Student: The target is a glycolipid-binding domain-containing protein from Mycobacteriales.

Target sequence: MQLSGNRIKASGRIIGGACSEHPAFSASYDLVTDEAGITRRLSVRTALAAGERQMSISRDEEGTWMVENGANHQRSSFSGALDVDVILSPFFNTLPIRRFGLQNDTQDVEVPVVYVNLLDLRVEAATITYSSGTDGISVMSPVSSATVTVDHEGFILDYPGLAGRI

Starting minibinder: GRIMVMAYVIIEKGILVVVFVRFDDDDDDDDDDDDDDERERRERRRDREMYRVFERIMRILFERGDDPEGREIIRRLRRLYLRLMFA

Co-folded model of the target and the binder:
């Protein structure tokens, strides 16, 4: 019997109007995980008035990530990361939340991630700490922390200071 | 397959995020024996579904337009939606 846990195929569309922090932009991504919810592929396309850029990330069965971003090619383990995390899209926190079952269990986990900046397509290794509690799940990233709430399947509902689900 | 749709608003940055999640229960990766017409038909169906979801989100936001914060959200999202339609 094959245990098909939580294979996810997700497509995201992001639209940002011009403001003091960024120019007008649009972006899209496509994510594929395996049956355990571990990232296999991510593609990202970002469009600005100056032009379009795209990148792709894949993870092989041995845990090696390949990042292709224009002329850049990068192979790395990213400290053993199993997940991507895309800035400005709260969705990606769902990947480790669901894999560790944090919507149901009290745990503290440190999660290595492949950290993706949607606007400039830079990629770096990072660690995000998730601590589940009675009031939600504490999310501690390199740049901020918040206590988020999730639905019964582990998908993000509210991320204070960033986004709310409508 | 089942599709779940989530939308997030980041008001302070004028950003809308829409995520379509498919719970694809394919047992294993089959040999790719789909012909090109079948794949293209599937892609067109997906595009139509995404468009309907965007319209639904815009409709919901219009319904919340009677308070000051809701009106600002609607204005920003209408601008962004129109830019998306041109992109």
């Amino acid at each position: 019997m094959q245990l098909s846990g939580n294979r996810i195929k997700a497509s995201g569309r992001i639209i940002g109007g011009a403001c003091s922090e960024h120019p007008a932009f649009s972006a899209s991504y496509d994510l594929v995980t395996d049956e355990a919810g571990i990232t296999r592929r991510l593609s990202v396309r970002t469009a600005l008035a100056a032009g379009e850029r795209q990148m792709s990330i894949s993870r092989d069965e041995e845990g090696t990530w390949m990042v292709e971003n224009g002329a850049n090619h990068q192979r790395s383990s990213f400290s053993g990361a199993l997940d991507v995390d895309v800035i400005l899209s709260p969705f990606f926190n769902t990947l480790p939340i669901r894999r560790f079952g944090l919507q149901n269990d009290t745990q503290d986990v440190e999660v290595p991630v492949v950290y993706v900046n949607l606007l400039d397509l830079r990629v770096e290794a990072a660690t995000i700490t998730y601590s589940s509690g009675t009031d939600g799940i504490s999310v501690m990233s390199p740049v901020s922390s918040a206590t988020v709430t999730v639905d019964h399947e582990g998908f993000i509902l509210d991320y204070p200071g960033l986004a709310g689900r409508i | 397959g089942r599709i779940m749709v989530m939308a997030y608003v980041i008001i302070e940055k004028g950003i809308l995020v829409v995520v379509f999640v498919r719970f694809d229960d394919d047992d294993d990766d089959d040999d790719d024996d789909d012909d090109d017409d079948e794949r293209e038909r599937r892609e067109r169906r997906r595009d139509r579904e995404m468009y309907r979801v965007f319209e639904r989100i815009m409709r919901i936001l219009f319904e919340r337009g009677d308070d000051p914060e809701g009106r600002e959200i609607i204005r920003r999202l209408r601008r962004l939606y129109l830019r998306l339609m041109f992109a």

Every structure and binding effect discussed here is computed, not measured.

The first swap is R22I, in the binder's second strand, where R22 makes a backbone hydrogen bond with target K9. Does it improve binding, or is it a liability?

Tutor: It improves predicted binding greatly, and this design becomes the template, the base for further swaps. I22 only grazes target I8, K9 and A10, but binder R56 and I60 gain contacts with target I166. Isoleucine favors strands, so it may help by changing how the binder sits.

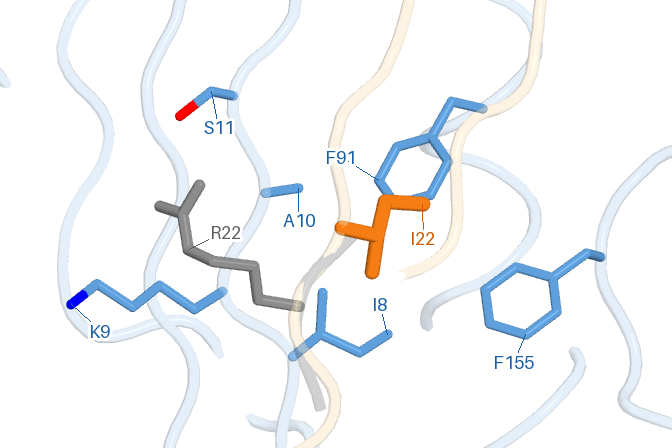
R22I near target I8, K9, A10, F91 and F155, with the old side chain gray, the new one orange and target residues blue. Here and below, any dashes link polar atoms that lie close in one sampled model; the text counts only contacts that most of the models share.

Student: In the same strand, V19 lightly touches target S11, G12 and R13. Does the V19E variant retain less affinity than the template?

Tutor: Yes, it is predicted to retain less, so V19 stays. E19 lies against target I14 and hydrogen-bonds to Y29 and S89, while binder M6 loses target F91. The new bonds probably don't repay the cost of pulling a charge out of water into largely nonpolar surroundings.

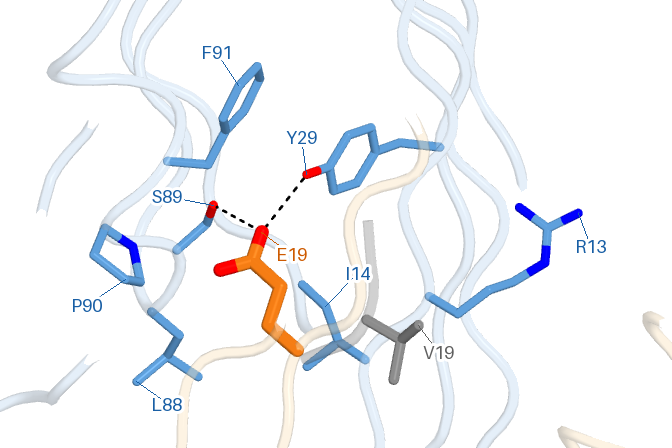
V19E with target I14, Y29, S89 and F91.

Student: F20 in the second strand skims target S11 and G12, and I73 in the second helix skims target I15 and G17. With F20I and I73V together, would you call the result a stronger or weaker binder?

Tutor: Much stronger in the prediction, and both swaps enter the template. I20 makes a backbone hydrogen bond with target R13, and V73 rests against target I15. Better strand pairing and a snugger helix are both plausible, but neither swap can be credited alone.

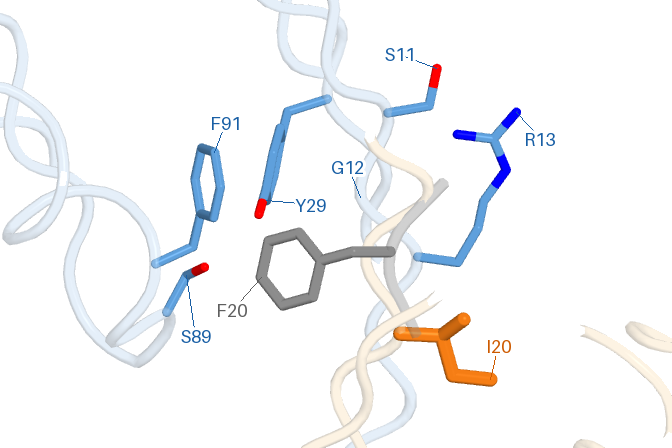
F20I with target S11, G12, R13 and F91.

Student: Binder loop residue D26 forms a salt bridge with target K9. Does D26Y improve binding, or is it a liability?

Tutor: Neither; it's computed to be neutral, and the template keeps D26. Y26 just brushes target R7, and binder E69 gains contact with target A18. The salt bridge seems dispensable, perhaps because water competes for it.

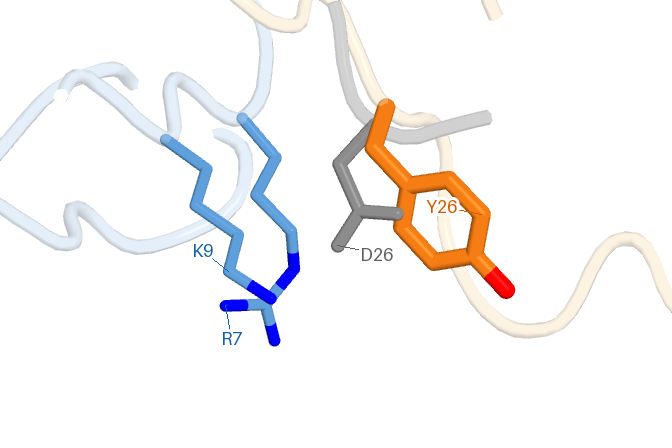
D26Y with target R7 and K9.

Student: R76, in the second helix, lies against target I15 and hydrogen-bonds to the backbone of target G16 and F25. Does the R76F variant retain less affinity?

Tutor: Yes, far less is predicted, so R76 stays. F76 touches target I15 and S26, but its ring cannot donate hydrogen bonds as arginine does, which likely explains the drop. The binder's second strand also slips by one residue along its target partner.

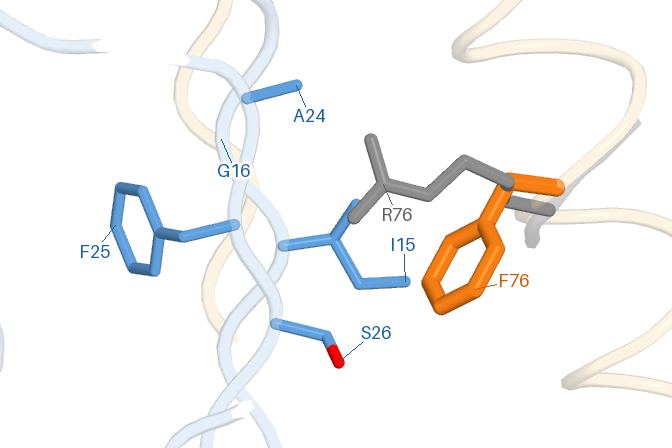
R76F with target I15, G16, F25 and S26.

Student: Farther along that helix, R83 has no lasting contact with the target. Would R83E make a stronger or weaker binder?

Tutor: Stronger, as modelled, and it joins the template. E83 forms a salt bridge with target R13, so attraction may be replacing repulsion between two arginines. The binder also shifts: its Y8 reaches target L162, and its I15 replaces its L16 in pairing with target G17. The gain may therefore go beyond one charge pair.

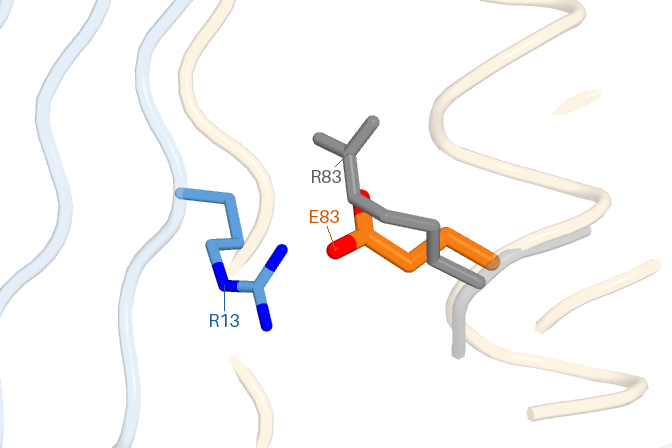
R83E with target R13.

Student: In the second strand, L16 nestles against target I14, F25 and L88, while V17 pairs with the backbone of target I15. Do L16F and V17M together improve binding, or are they a liability?

Tutor: They're a large predicted liability, and neither is kept. F16 only grazes target I15, G16 and G17, while M17 takes over contact with target I14 and L88 as the binder moves. The ring may be too bulky for leucine's place, or methionine may support the strand less well; this design cannot separate the two.

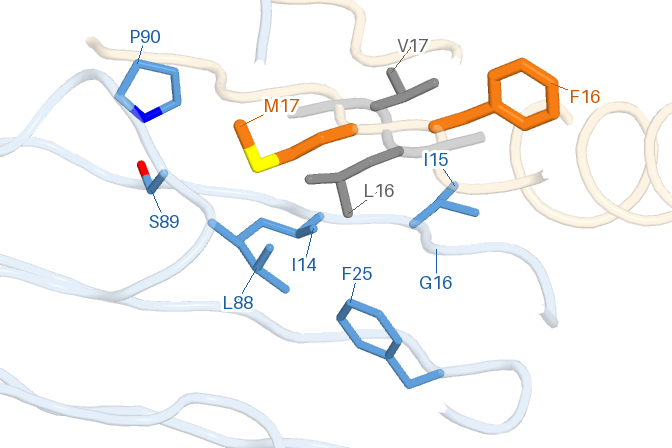
L16F and V17M with target I14, I15, F25 and L88.

Student: V9, in the first strand, makes a backbone hydrogen bond with target A163. Does the V9A variant retain less affinity than the template?

Tutor: Yes, much less by the prediction, so V9 remains. A9 pairs with target G164 instead and touches I166, while binder Y8 and I10 lose target L162 and G161, respectively. Alanine favors strands less than valine does, so it may hold this segment in place less well.

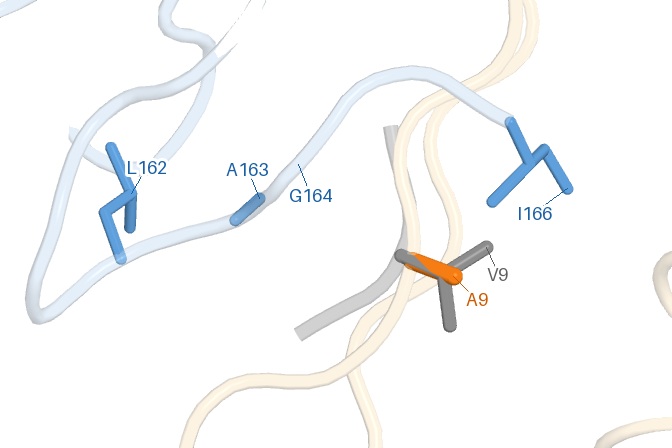
V9A with target L162, A163, G164 and I166.

Student: Binder loop residue E12 touches target G161, and V19 now pairs with the backbone of target R13. With E12S and V19I, would you call the binder stronger or weaker?

Tutor: Neither; predicted binding is comparable, and the template is unchanged. S12 has no stable contact, and I19 keeps the backbone bond. Unlike the earlier glutamate, isoleucine preserves valine's branched, nonpolar character. Elsewhere, binder I11 gains a backbone bond to target G161 while binder R76 loses its hydrogen bonds, so gains and losses may cancel.

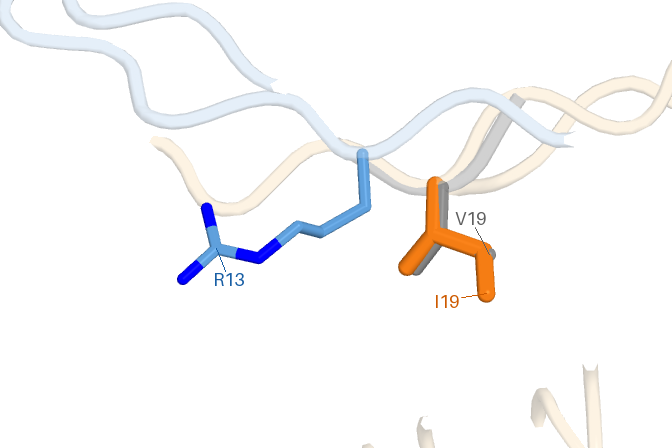
V19I with target R13.

Student: In the current template, binder I22 sits against target F91 and F155. Does I22T improve binding, or is it a liability?

Tutor: It's a severe liability in the model, so I22 stays. T22 touches target A10 and F91 but no longer F155, and binder F23 loses its packing against target K9. Threonine is branched too, but smaller and polar, which suggests these aromatic rings need a larger nonpolar partner. That also fits isoleucine's advantage over arginine.

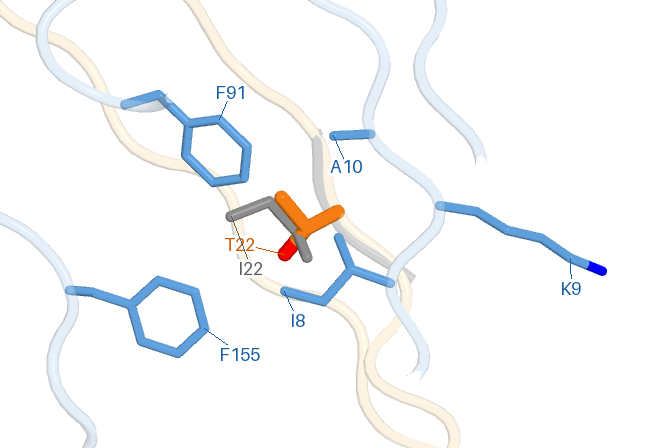
I22T with target A10, F91 and F155.

Student: D24, at the end of the second strand, lies near the like charge of target E153. Does the D24L variant retain less affinity?

Tutor: No, it is expected to retain about the same, and it isn't adopted. L24 removes the charge and meets target I8 and F155. That looks favorable, so the contacts don't explain the lack of benefit.

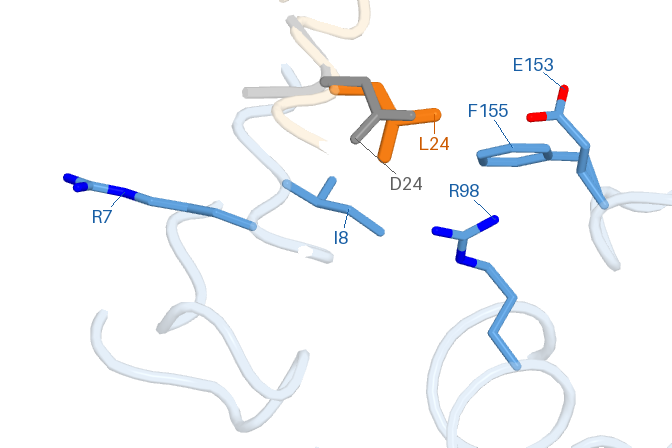
D24L with target I8, E153 and F155.

Student: Binder D26 now just skims target S4 and G5. Would D26L give a stronger or weaker binder?

Tutor: Neither; it's computed to be comparable, and D26 stays. L26 makes only glancing contact with target N6. With aspartate, tyrosine and leucine all tolerated, this loop position probably contributes little.

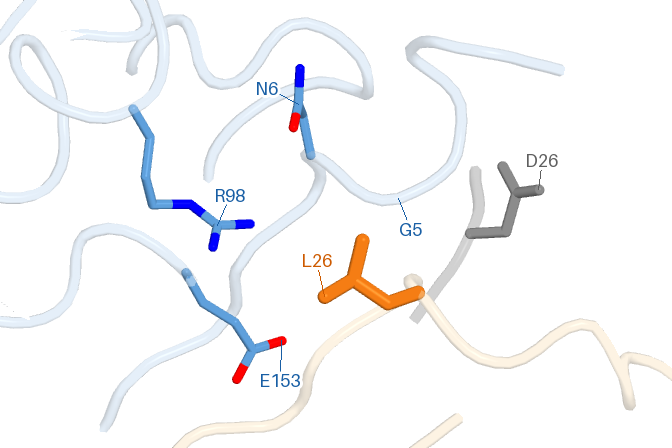
D26L with target G5, N6, R98 and E153, the old binder superimposed on the new pose.

Student: L84, near the end of the second helix, brushes target R13. Does L84N improve binding, or is it a liability?

Tutor: It's a predicted liability, so the template keeps leucine. N84 has no lasting target contact, and the salt bridge between binder E83 and target R13 disappears. Asparagine suits helices less well and may unsettle the turn that positions E83.

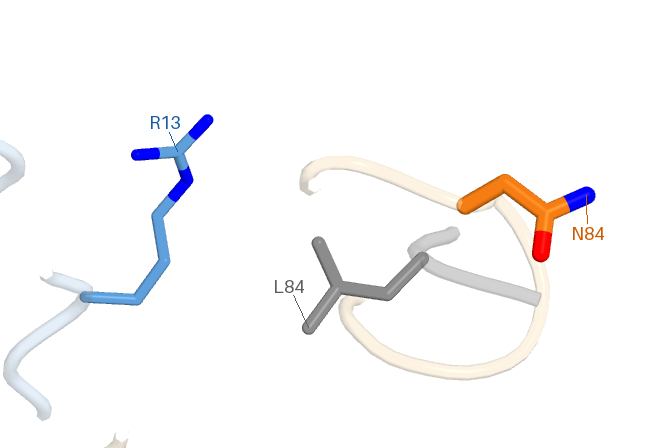
L84N with target R13.

Student: In that helix, E69 grazes target G17, A18 and C19, and E83 has its bridge to target R13. Does a variant with E69L and E83Q retain less affinity?

Tutor: Yes, its modelled affinity is lower, and both swaps are dropped. L69 rests on target G17, Q83 loses hold of the target, and the binder shifts, taking its M4 off target F155. Losing the charge pair is a likely cause, though E69L could share the blame.

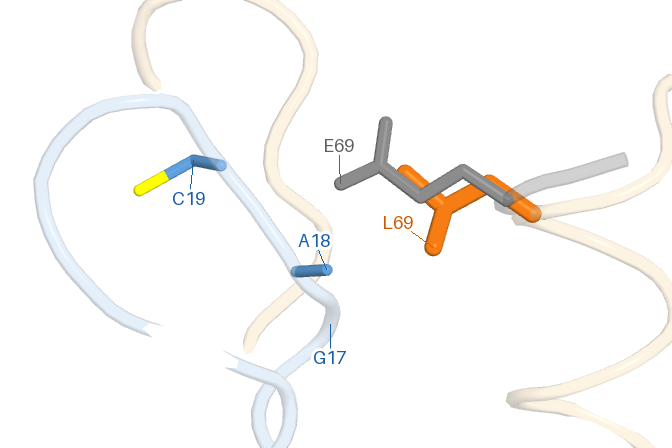
E69L with target G17, A18 and C19.

Student: Back at binder L84, with its light touch on target R13, would L84I make a stronger or weaker binder?

Tutor: Weaker, by the prediction, so L84 stays. I84 still brushes target R13, but binder E83 again loses its salt bridge. Being nonpolar is apparently not enough. Both isoleucine and asparagine favor helices less than leucine does, which points to a structural role.

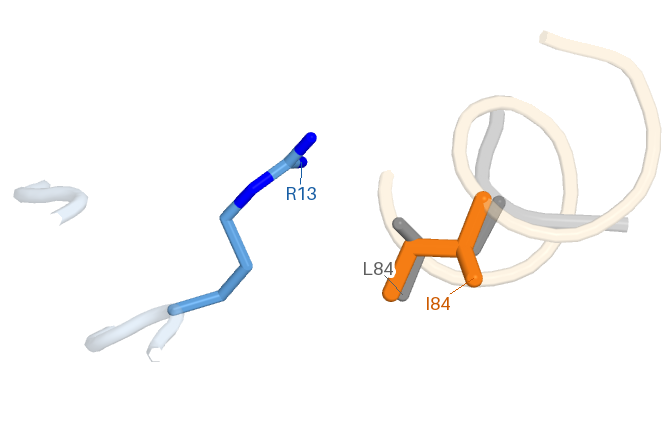
L84I with target R13.

Student: L80, also in the second helix, lies against target R13 and I15. Does L80I improve binding, or is it a liability?

Tutor: It's computed to be a liability and isn't kept. I80 touches the same two residues, but the first strand's contacts change, with binder V9 losing its backbone bond to target A163. Branching close to the backbone may alter how the helix sits, though the local contacts don't settle the cause.

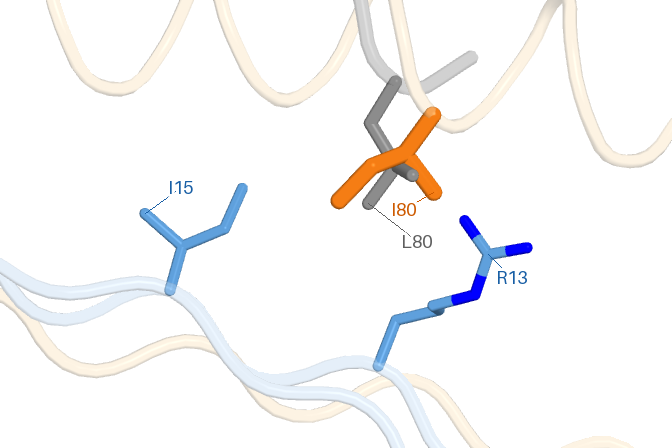
L80I with target R13 and I15.

Student: Which design comes out best overall?

Tutor: The template carrying R22I, F20I, I73V and R83E. It is predicted to bind far better than the starting design, and its interface is modelled with confidence.

Its sequence: GRIMVMAYVIIEKGILVVVIVIFDDDDDDDDDDDDDDERERRERRRDREMYRVFERIMRILFERGDDPEGREVIRRLRRLYLELMFA

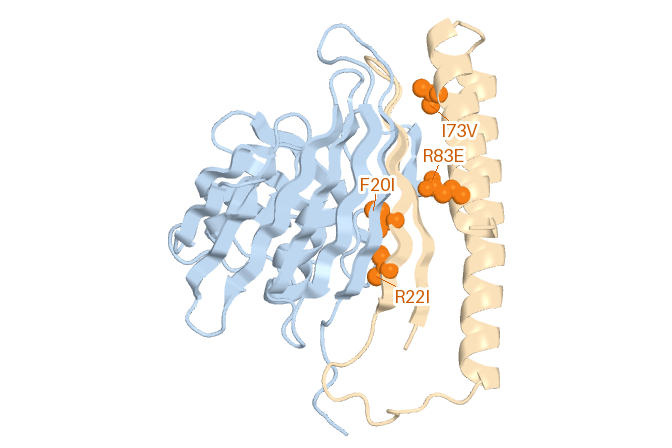
The whole final complex, with the target pale blue, the binder pale orange and the side chains changed by R22I, F20I, I73V and R83E as orange spheres.

Student: So what does this target want from a binder?

Tutor: The predictions favor two strands that pair with the target's backbone, one along target K9 to I15 and the other along A163 to I166. Branched, nonpolar residues suit these strands, as at binder V9 and V19. Hydrophobic side chains cover the adjoining surface: binder I20 meets target F91, binder I22 meets F91 and F155, and binder L16 meets I14, F25 and L88. Binder Y8 lies against target P90 and L162, though no swap tests it.

The helices add to this. The first covers target I166, while the second gathers V73, L77 and L80 around target I15. The predictions also favor arginine at binder position 76 to bond with the target's backbone, and glutamate at 83 to pair with target R13.

They disfavor a negative charge at binder position 19, a polar residue at 22, alanine at 9, phenylalanine at 76, the larger pair tried at 16 and 17, and poorer helix formers in place of L80 or L84. Making positions 24 or 26 more hydrophobic brings no predicted gain.